User: A methionine on one of the target's helices is ringed by aromatic side chains from the binder. The target is a recombinase family protein from Lachnospiraceae.

Target sequence: MQIYGYHRTSTKEQHLDRGIQEIERYCNEHEMALTNIFTDQETGKNFNRPRYTVLVEDVLRPGDILIVTELDRLGRNKYDTMQQIQRIKNMGVRLMVLELPTTLMDLSVMDNAMANYIKTNAFKKKE

Starting binder: MSEEERKEVKKLMKRLDKAFEKFKEIVEELEESGEMDEEELEELKEEFAERWLKFYIFLNSLLNQ

Folding the sequences together gives this model.
């Protein structure tokens, strides 16, 4: 079992990045042996994640842990992010997300809203 | 969090995974049929993803306690 971090930084000075520092602090506080943090630089022109690709295709193995601070940097959009979460899960890798939910909701209400959303949008497909 | 509560959270996580699998099937069928234009389909994907990710973050945070 190896423990990795992944982060996309908008700063050129990675050691000053709050996300990288947060992953390192979390591992130190919980006595987790962090193996490495893979980082990609956000340029602003296109979505480029070569270190993520190496991490997922060549480095991560079943039973490993991947730590990220926020999910919104794993994909080019929210739908792609969902696909990446499933990809990581299908590899047998545990994804740990350090960000806390900003809104607490009743799980029963959230579950019903999810079901209604799917049914409503499937209606356009003529079921 | 008790072991029983953790088990229930894991069940909810599995339901969330299944919801995404079902959604992917619906999207694929809509793309093949051509009944929904591309812009409407992108809006549908974004709305589903926004709600799905909020549930995921919440459930994931509970399992990390």
């Amino acid at each position: 079992m190896q423990i990795y971090g992944y982060h996309r930084t908008s700063t050129k000075e990675q050691h000053l990045d709050r996300g990288i520092q947060e992953i390192e602090r979390y591992c130190n506080e919980h006595e987790m042996a962090l193996t490495n943090i893979f980082t990609d630089q956000e340029t602003g022109k296109n979505f480029n994640r070569p270190r993520y690709t190496v991490l997922v295709e060549d480095v991560l193995r079943p039973g490993d842990i991947l730590i990220v601070t926020e999910l919104d940097r794993l994909g080019r959009n929210k739908y792609d992010t969902m696909q990446q979460i499933q990809r990581i899960k299908n590899m047998g890798v545990r994804l740990m997300v350090l960000e806390l939910p900003t809104t607490l909701m009743d799980l029963s209400v959230m579950d019903n809203a999810m079901a209604n959303y799917i049914k409503t949008n499937a209606f356009k497909k003529k079921e | 969090m008790s072991e029983e509560e953790r088990k229930e959270v894991k069940k909810l996580m599995k339901r969330l995974d299944k919801a995404f699998e079902k959604f992917k099937e619906i999207v694929e069928e809509l793309e093949e049929s051509g009944e929904m234009d591309e812009e409407e389909l992108e809006e549908l994907k974004e709305e589903f993803a926004e709600r799905w990710l909020k549930f995921y973050i919440f459930l994931n945070s509970l399992l990390n306690q």

How should I read this complex?

Reply: That methionine is the target's M82, and the 65-residue binder lies against it with two helices. All structures and effects on binding here are a prediction model's informed guesses, not measurements. Each mutant is compared with the template, the best design so far.

User: The first mutant swaps L to Q at position 30, I to N at 57 and L to R at 63. I57 rests on target L71, E99 and P101, L63 grazes target R94, and L30 has no steady partner. Is binding predicted to improve?

Reply: No, it declines sharply, and no reliable pose emerges. Asparagine may suit the largely nonpolar patch poorly, but all three swaps remove hydrophobic side chains.

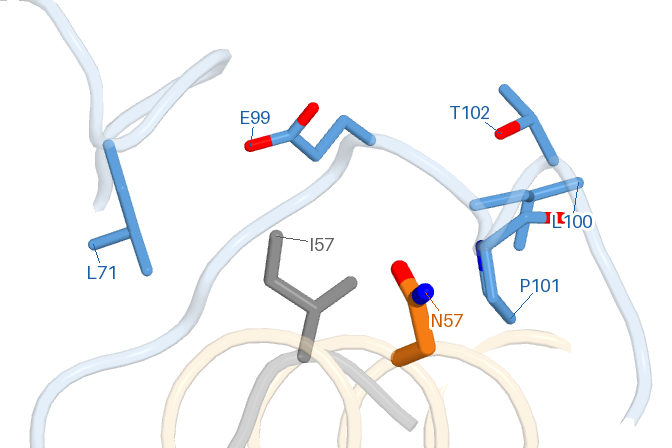
I to N at position 57 near target L71, E99 and P101, with the old side chain gray, the new one orange and target residues blue. These views use one predicted model apiece and draw its polar contacts as dashes; the discussion ignores those that don't recur across predictions.

User: Take E to N at position 35, E to R at 47, E to I at 50 and N to H at 60. On the target, E35 forms a salt bridge with K126, E47 brushes Y117, E50 meets K78, and N60 hydrogen-bonds to the backbone of L95 and V97. What is the net effect?

Reply: A large predicted loss, with the placement uncertain. Removing acids beside lysines could hurt, as could disturbing the backbone bonds.

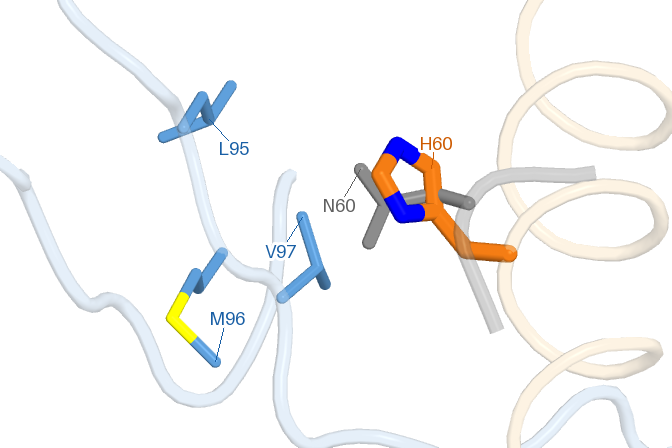
N to H at position 60 beside target L95, M96 and V97.

User: Consider R to A at position 15, E to D at 47 and R to G at 51. R15 pairs with target D111, while R51 leans on target Y117 and E47 skims it. Does this reduce affinity?

Reply: Yes, predicted affinity drops. The binder shifts, the salt bridge disappears, and G51 hardly reaches Y117. Binder W52 gains target Q86, but F20, F55 and Y56 each lose a partner. Glycine may also loosen the helix.

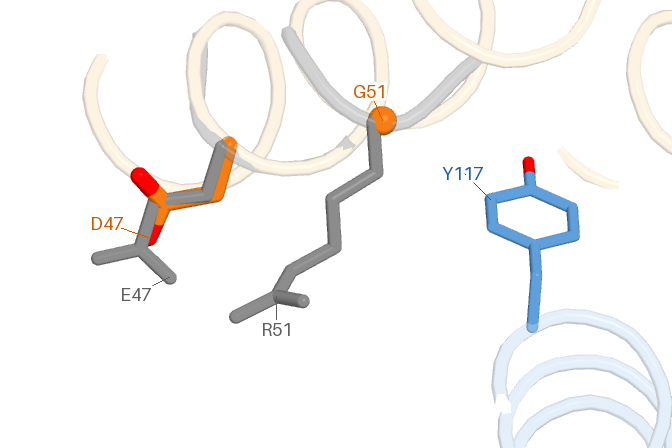
R to G at position 51 and E to D at 47, with target Y117.

User: Does binding improve with A to S at position 49, F to W at 55 and L to Y at 63? A49 nestles against target K78, Y79 and M82, F55 covers target M110 and M114, and L63 grazes target R94.

Reply: No, modelled binding falls steeply, leaving no trustworthy pose. Serine adds polarity in a snug spot, and tryptophan may crowd the methionines.

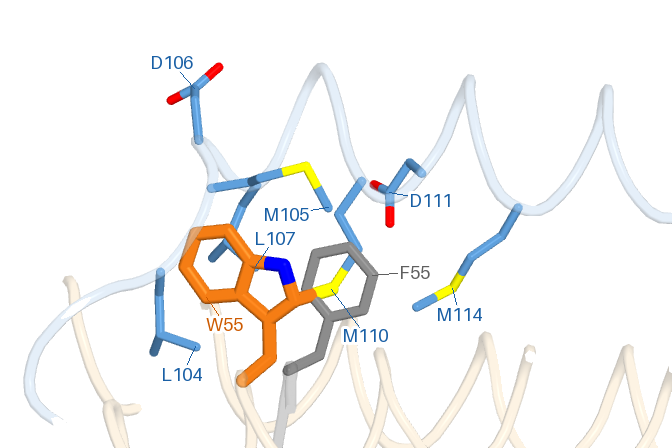
F to W at position 55 near target L107, M110 and M114.

User: What is the net effect of D to E at position 17, E to I at 47, A to Q at 49 and R to F at 51? D17 bonds to target Q86 and K89, A49 sits by target M82, and E47 and R51 face target Y117.

Reply: A heavy computed loss, without a dependable pose. Glutamine may not fit where alanine does, though any of the four could contribute.

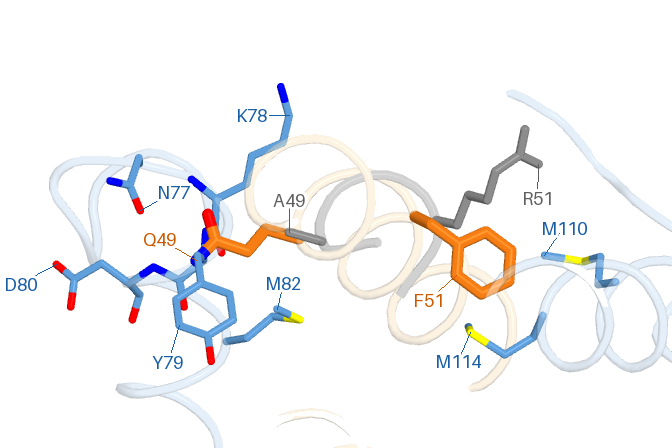
A to Q at position 49 and R to F at 51, with target K78, Y79, M82 and M114.

User: Do K to R at position 7, E to Q at 21 and N to Q at 64 reduce affinity? Only N64 has steady contacts, hydrogen-bonding to target R94 and touching M96.

Reply: No, they raise predicted affinity, and this mutant becomes the template. In a shifted pose, Q64 keeps M96 and bonds to the backbone of target V97, Q21 brushes target Q86, and R7 stays free. The longer amide plausibly reaches the strand better, but its share isn't isolated.

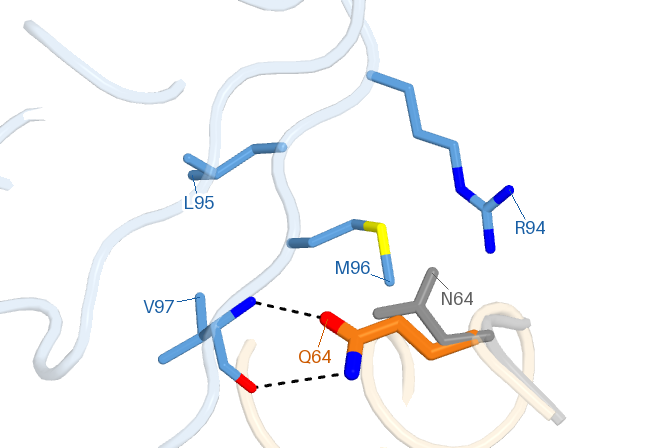
N to Q at position 64 beside target R94, M96 and V97.

User: Is binding better with D to N at position 17, F to L at 48, E to D at 50 and F to I at 55? D17 holds target Q86 and K89, F48 touches target M82, E50 meets target K78, and F55 now lacks a steady partner.

Reply: No, it is predicted to be much weaker, with no settled pose. Losing two aromatic rings and the charge facing K89 could each matter.

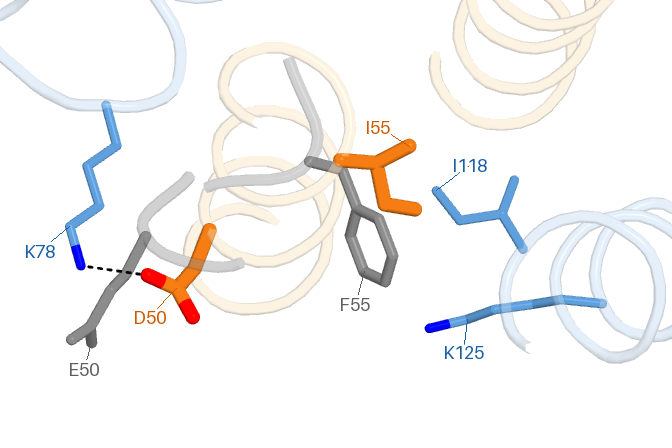
F to I at position 55 and E to D at 50, with target K78, I118 and K125.

User: What comes of F to W at position 20, E to D at 46 and Y to Q at 56? F20 lies over target Y79, M82, Q83 and Q86, E46 skirts target N77 through Y79, and Y56 fits against target L71, I85 and L95.

Reply: A large net loss in modelled binding, and the pose is unresolved. Glutamine probably covers those three aliphatic residues poorly, and tryptophan may be too bulky.

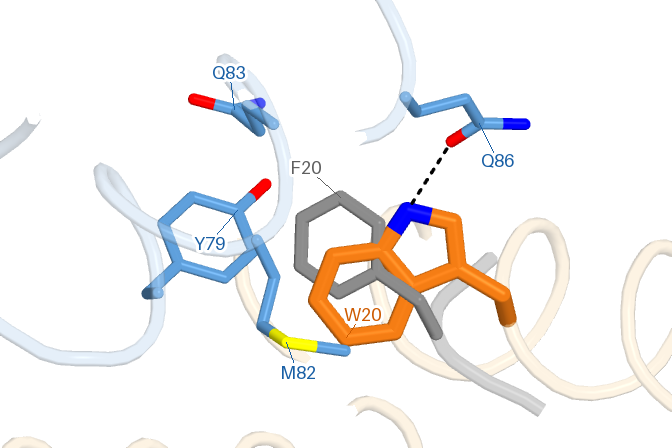
F to W at position 20 with target Y79, M82, Q83 and Q86.

User: Next come K to E at position 11, K to M at 24, I to A at 57 and F to V at 58. K11 is free, K24 grazes target Y79, I57 contacts target L71 and V97, and F58 contacts target L107. Does affinity fall?

Reply: No, computed affinity rises, making this the template. M24 settles on Y79 in place of binder F23, E11 stays free, and A57 and V58 touch the target only lightly. As the binder shifts, its L12, F48 and S61 pick up target L107, Y117 and L100, respectively. Smaller nonpolar side chains may let the helix seat better, and methionine suits an aromatic face.

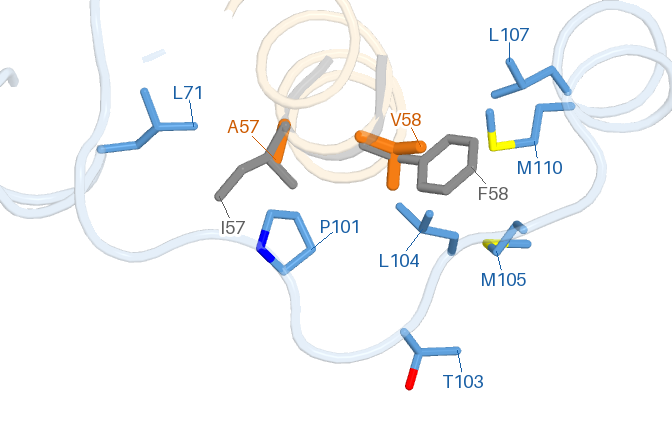
F to V at position 58 and I to A at 57, with target L71, P101, L104 and L107.

User: Does binding improve with L to T at position 16, A to Q at 19, M to I at 24 and L to S at 30? L16 and A19 brush target M114, A19 also nears I118, M24 lies on target Y79, and L30 has no steady contact.

Reply: No, predicted binding deteriorates badly, with no convincing pose. Three polar replacements may weaken the packing between the binder's helices.

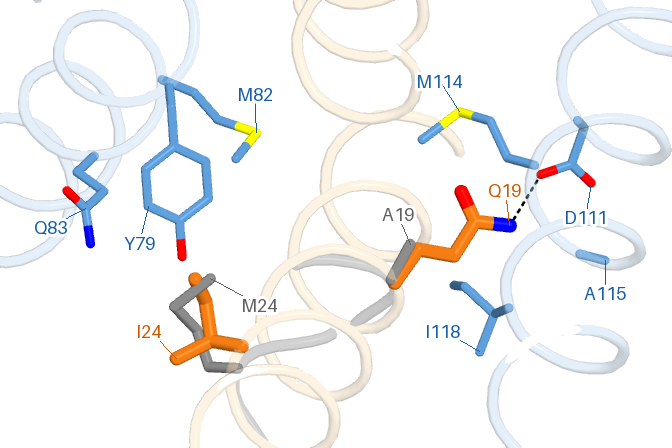
M to I at position 24 and A to Q at 19, with target Y79, M114 and I118.

User: What is the net effect of K to A at position 45, E to D at 50 and Y to F at 56? These touch target Y79, K78 and the L71, I85, L95 cluster, respectively.

Reply: A large predicted loss, and the binder can't be placed reliably. The tyrosine hydroxyl or the lysine's cover of Y79 may matter, though the contacts show no bond for that hydroxyl.

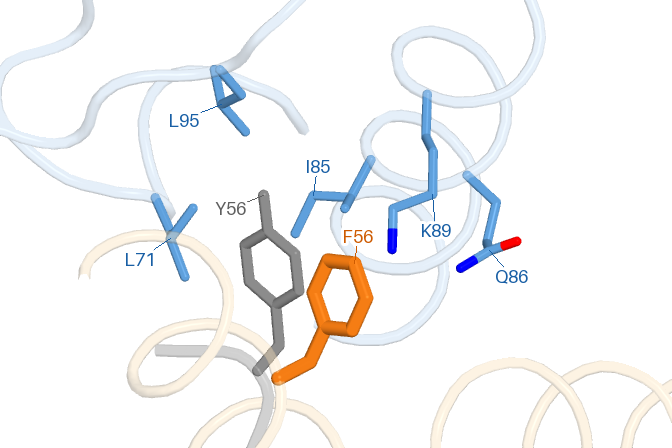
Y to F at position 56 with target L71, I85 and L95.

User: Do E to P at position 40, W to Q at 52 and V to I at 58 lower affinity? E40 is free, W52 spans target M82, I85, Q86 and M114, and V58 skims the target loop around L104.

Reply: Yes, expected affinity drops greatly, and no firm pose remains. Losing tryptophan's broad nonpolar face is a likely cause, although proline could also disturb the helix.

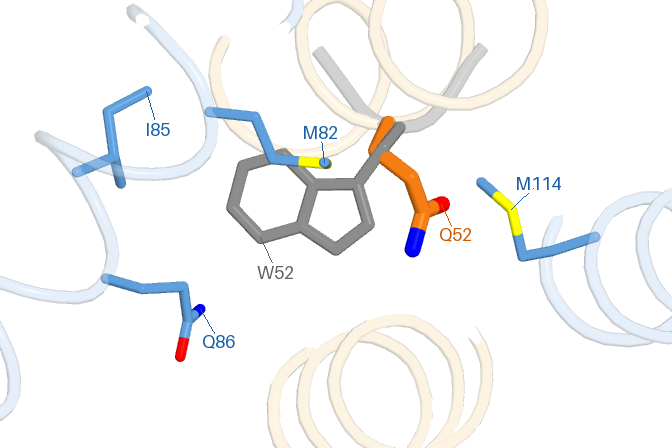
W to Q at position 52 with target M82, I85, Q86 and M114.

User: Is binding improved by L to Q at position 30, E to K at 35, A to I at 49 and Q to A at 64? L30 is off the interface, E35 grazes target K125 and K126, A49 abuts target K78, Y79 and M82, and Q64 engages target M96 and V97.

Reply: No, it is modelled as far weaker, with the pose in doubt. Again a larger residue at 49 accompanies a loss, suggesting little room. Lysine near lysines and the missing amide could add to it.

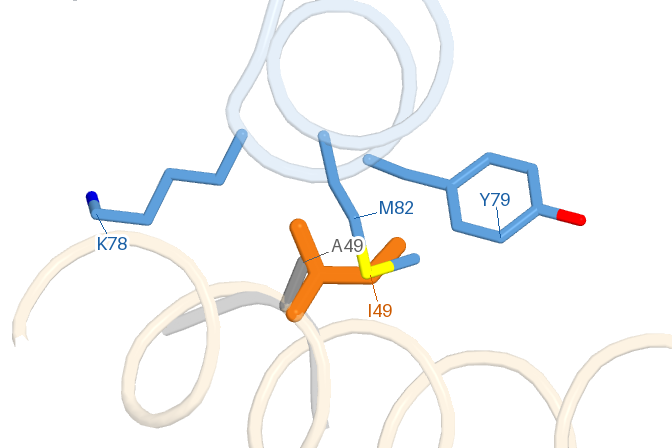
A to I at position 49 with target K78, Y79 and M82.

User: What is the net effect of F to A at position 20, D to P at 37 and E to D at 50? F20 contacts target M82, Q83 and Q86, D37 is free in the loop, and E50 meets target K78.

Reply: Essentially none is predicted, so the template stays. A20 still reaches M82 and Q86, and D50 forms a salt bridge with K78. The binder shifts, and its Q21, F23 and M24 gain contacts while L12, A49 and W52 each lose one. Neighbours apparently compensate for the missing ring.

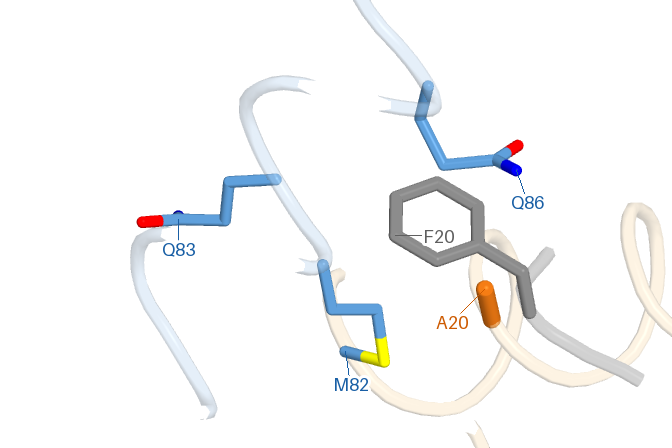
F to A at position 20 with target M82, Q83 and Q86.

User: Does affinity suffer with L to Q at position 30, M to A at 36, E to Q at 46 and E to D at 50? L30 has no steady partner, M36 touches target K125, E46 bonds to the backbone of target Y79, and E50 meets target K78.

Reply: Yes, predicted affinity falls markedly. A36 loses K125 and Q46 loses the backbone bond, while D50 again pairs with K78. Q30 stays off the target, so any harm there may come through the binder's fold.

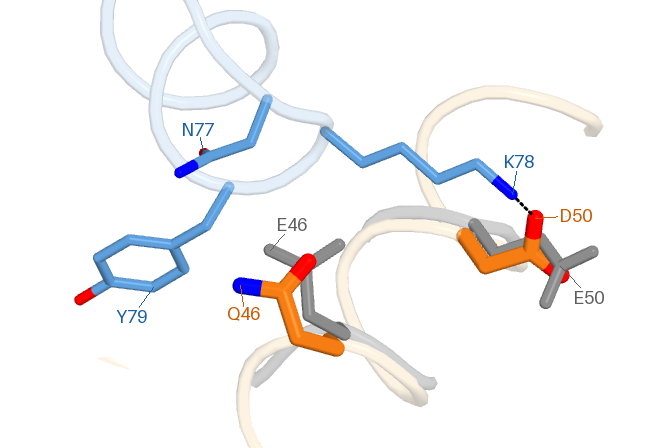
E to Q at position 46 and E to D at 50, with target N77, K78 and Y79.

User: Does binding improve with L to I at position 16, F to M at 48, L to Q at 53 and L to V at 62? On the target, L16 brushes M114, F48 contacts M82, M114, Y117 and I118, L53 meets K78, T81 and M82, and L62 touches L107.

Reply: No, computed binding declines strongly, with no credible pose. Changing two residues against M82 probably erodes the hydrophobic centre.

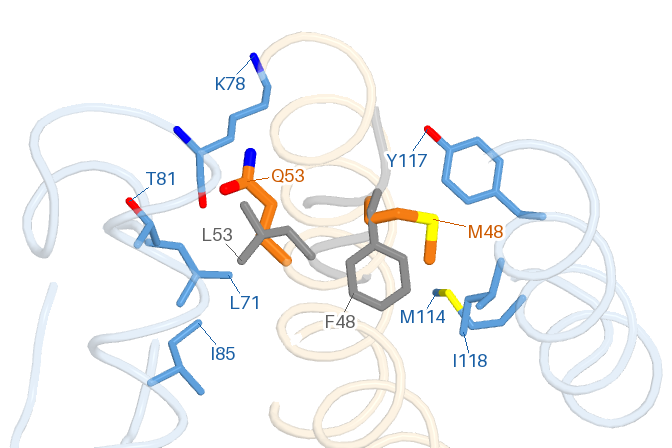
L to Q at position 53 and F to M at 48, with target K78, T81, M114 and Y117.

User: What results from D to E at position 17, E to R at 46 and L to M at 59? D17 bonds to target Q86 and K89, E46 to the backbone of target Y79, and L59 touches target M110.

Reply: A large net loss in predicted binding, and no assured pose. Glutamate may overreach, and arginine cannot accept a hydrogen bond as E46 can.

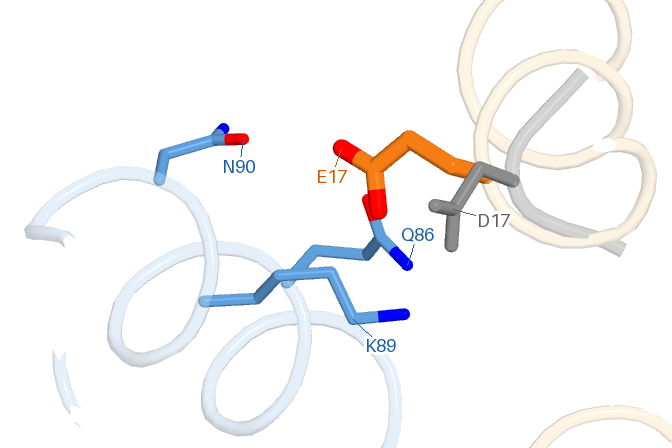
D to E at position 17 with target Q86, K89 and N90.

User: Which design is best overall?

Reply: The template carrying R7, E11, Q21, M24, A57, V58 and Q64. It has a confident modelled interface and is predicted to bind far better than the start.

Its sequence: MSEEERREVKELMKRLDKAFQKFMEIVEELEESGEMDEEELEELKEEFAERWLKFYAVLNSLLQQ

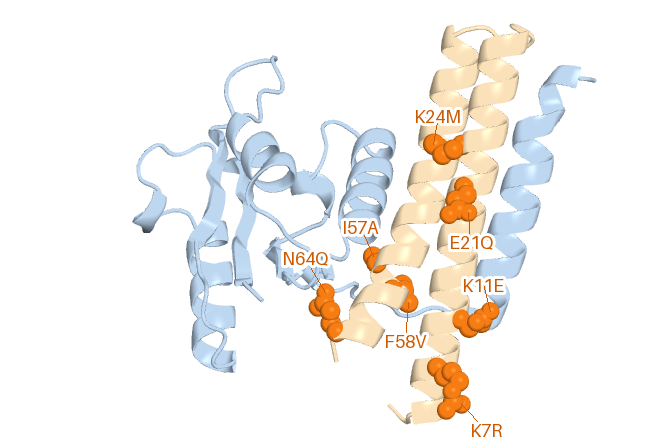
The whole final complex, with the target pale blue, the binder pale orange and side chains that differ from the start as orange spheres.

User: What does this target want from a binder?

Reply: The predictions favor a hydrophobic centre, with binder F48, W52, L53 and F55 over target M82, I85, M110 and M114, and Y56 against target L71, I85 and L95. They favor alanine at binder position 49, small nonpolar residues at 57 and 58, and methionine at 24 against target Y79. Binder F20 appears replaceable by alanine.

At the rim, they favor binder D17 facing target Q86 and K89, an acid at 50 by target K78, and binder E46, N60 and Q64 bonding to the target's backbone.

Since swaps always come in groups, these preferences are inferences. The predictions argue against enlarging binder position 49, stripping aromatic rings from 48, 52, 55 or 56, removing the rim's salt bridges, and putting polar residues at 30, which probably supports the binder's own fold.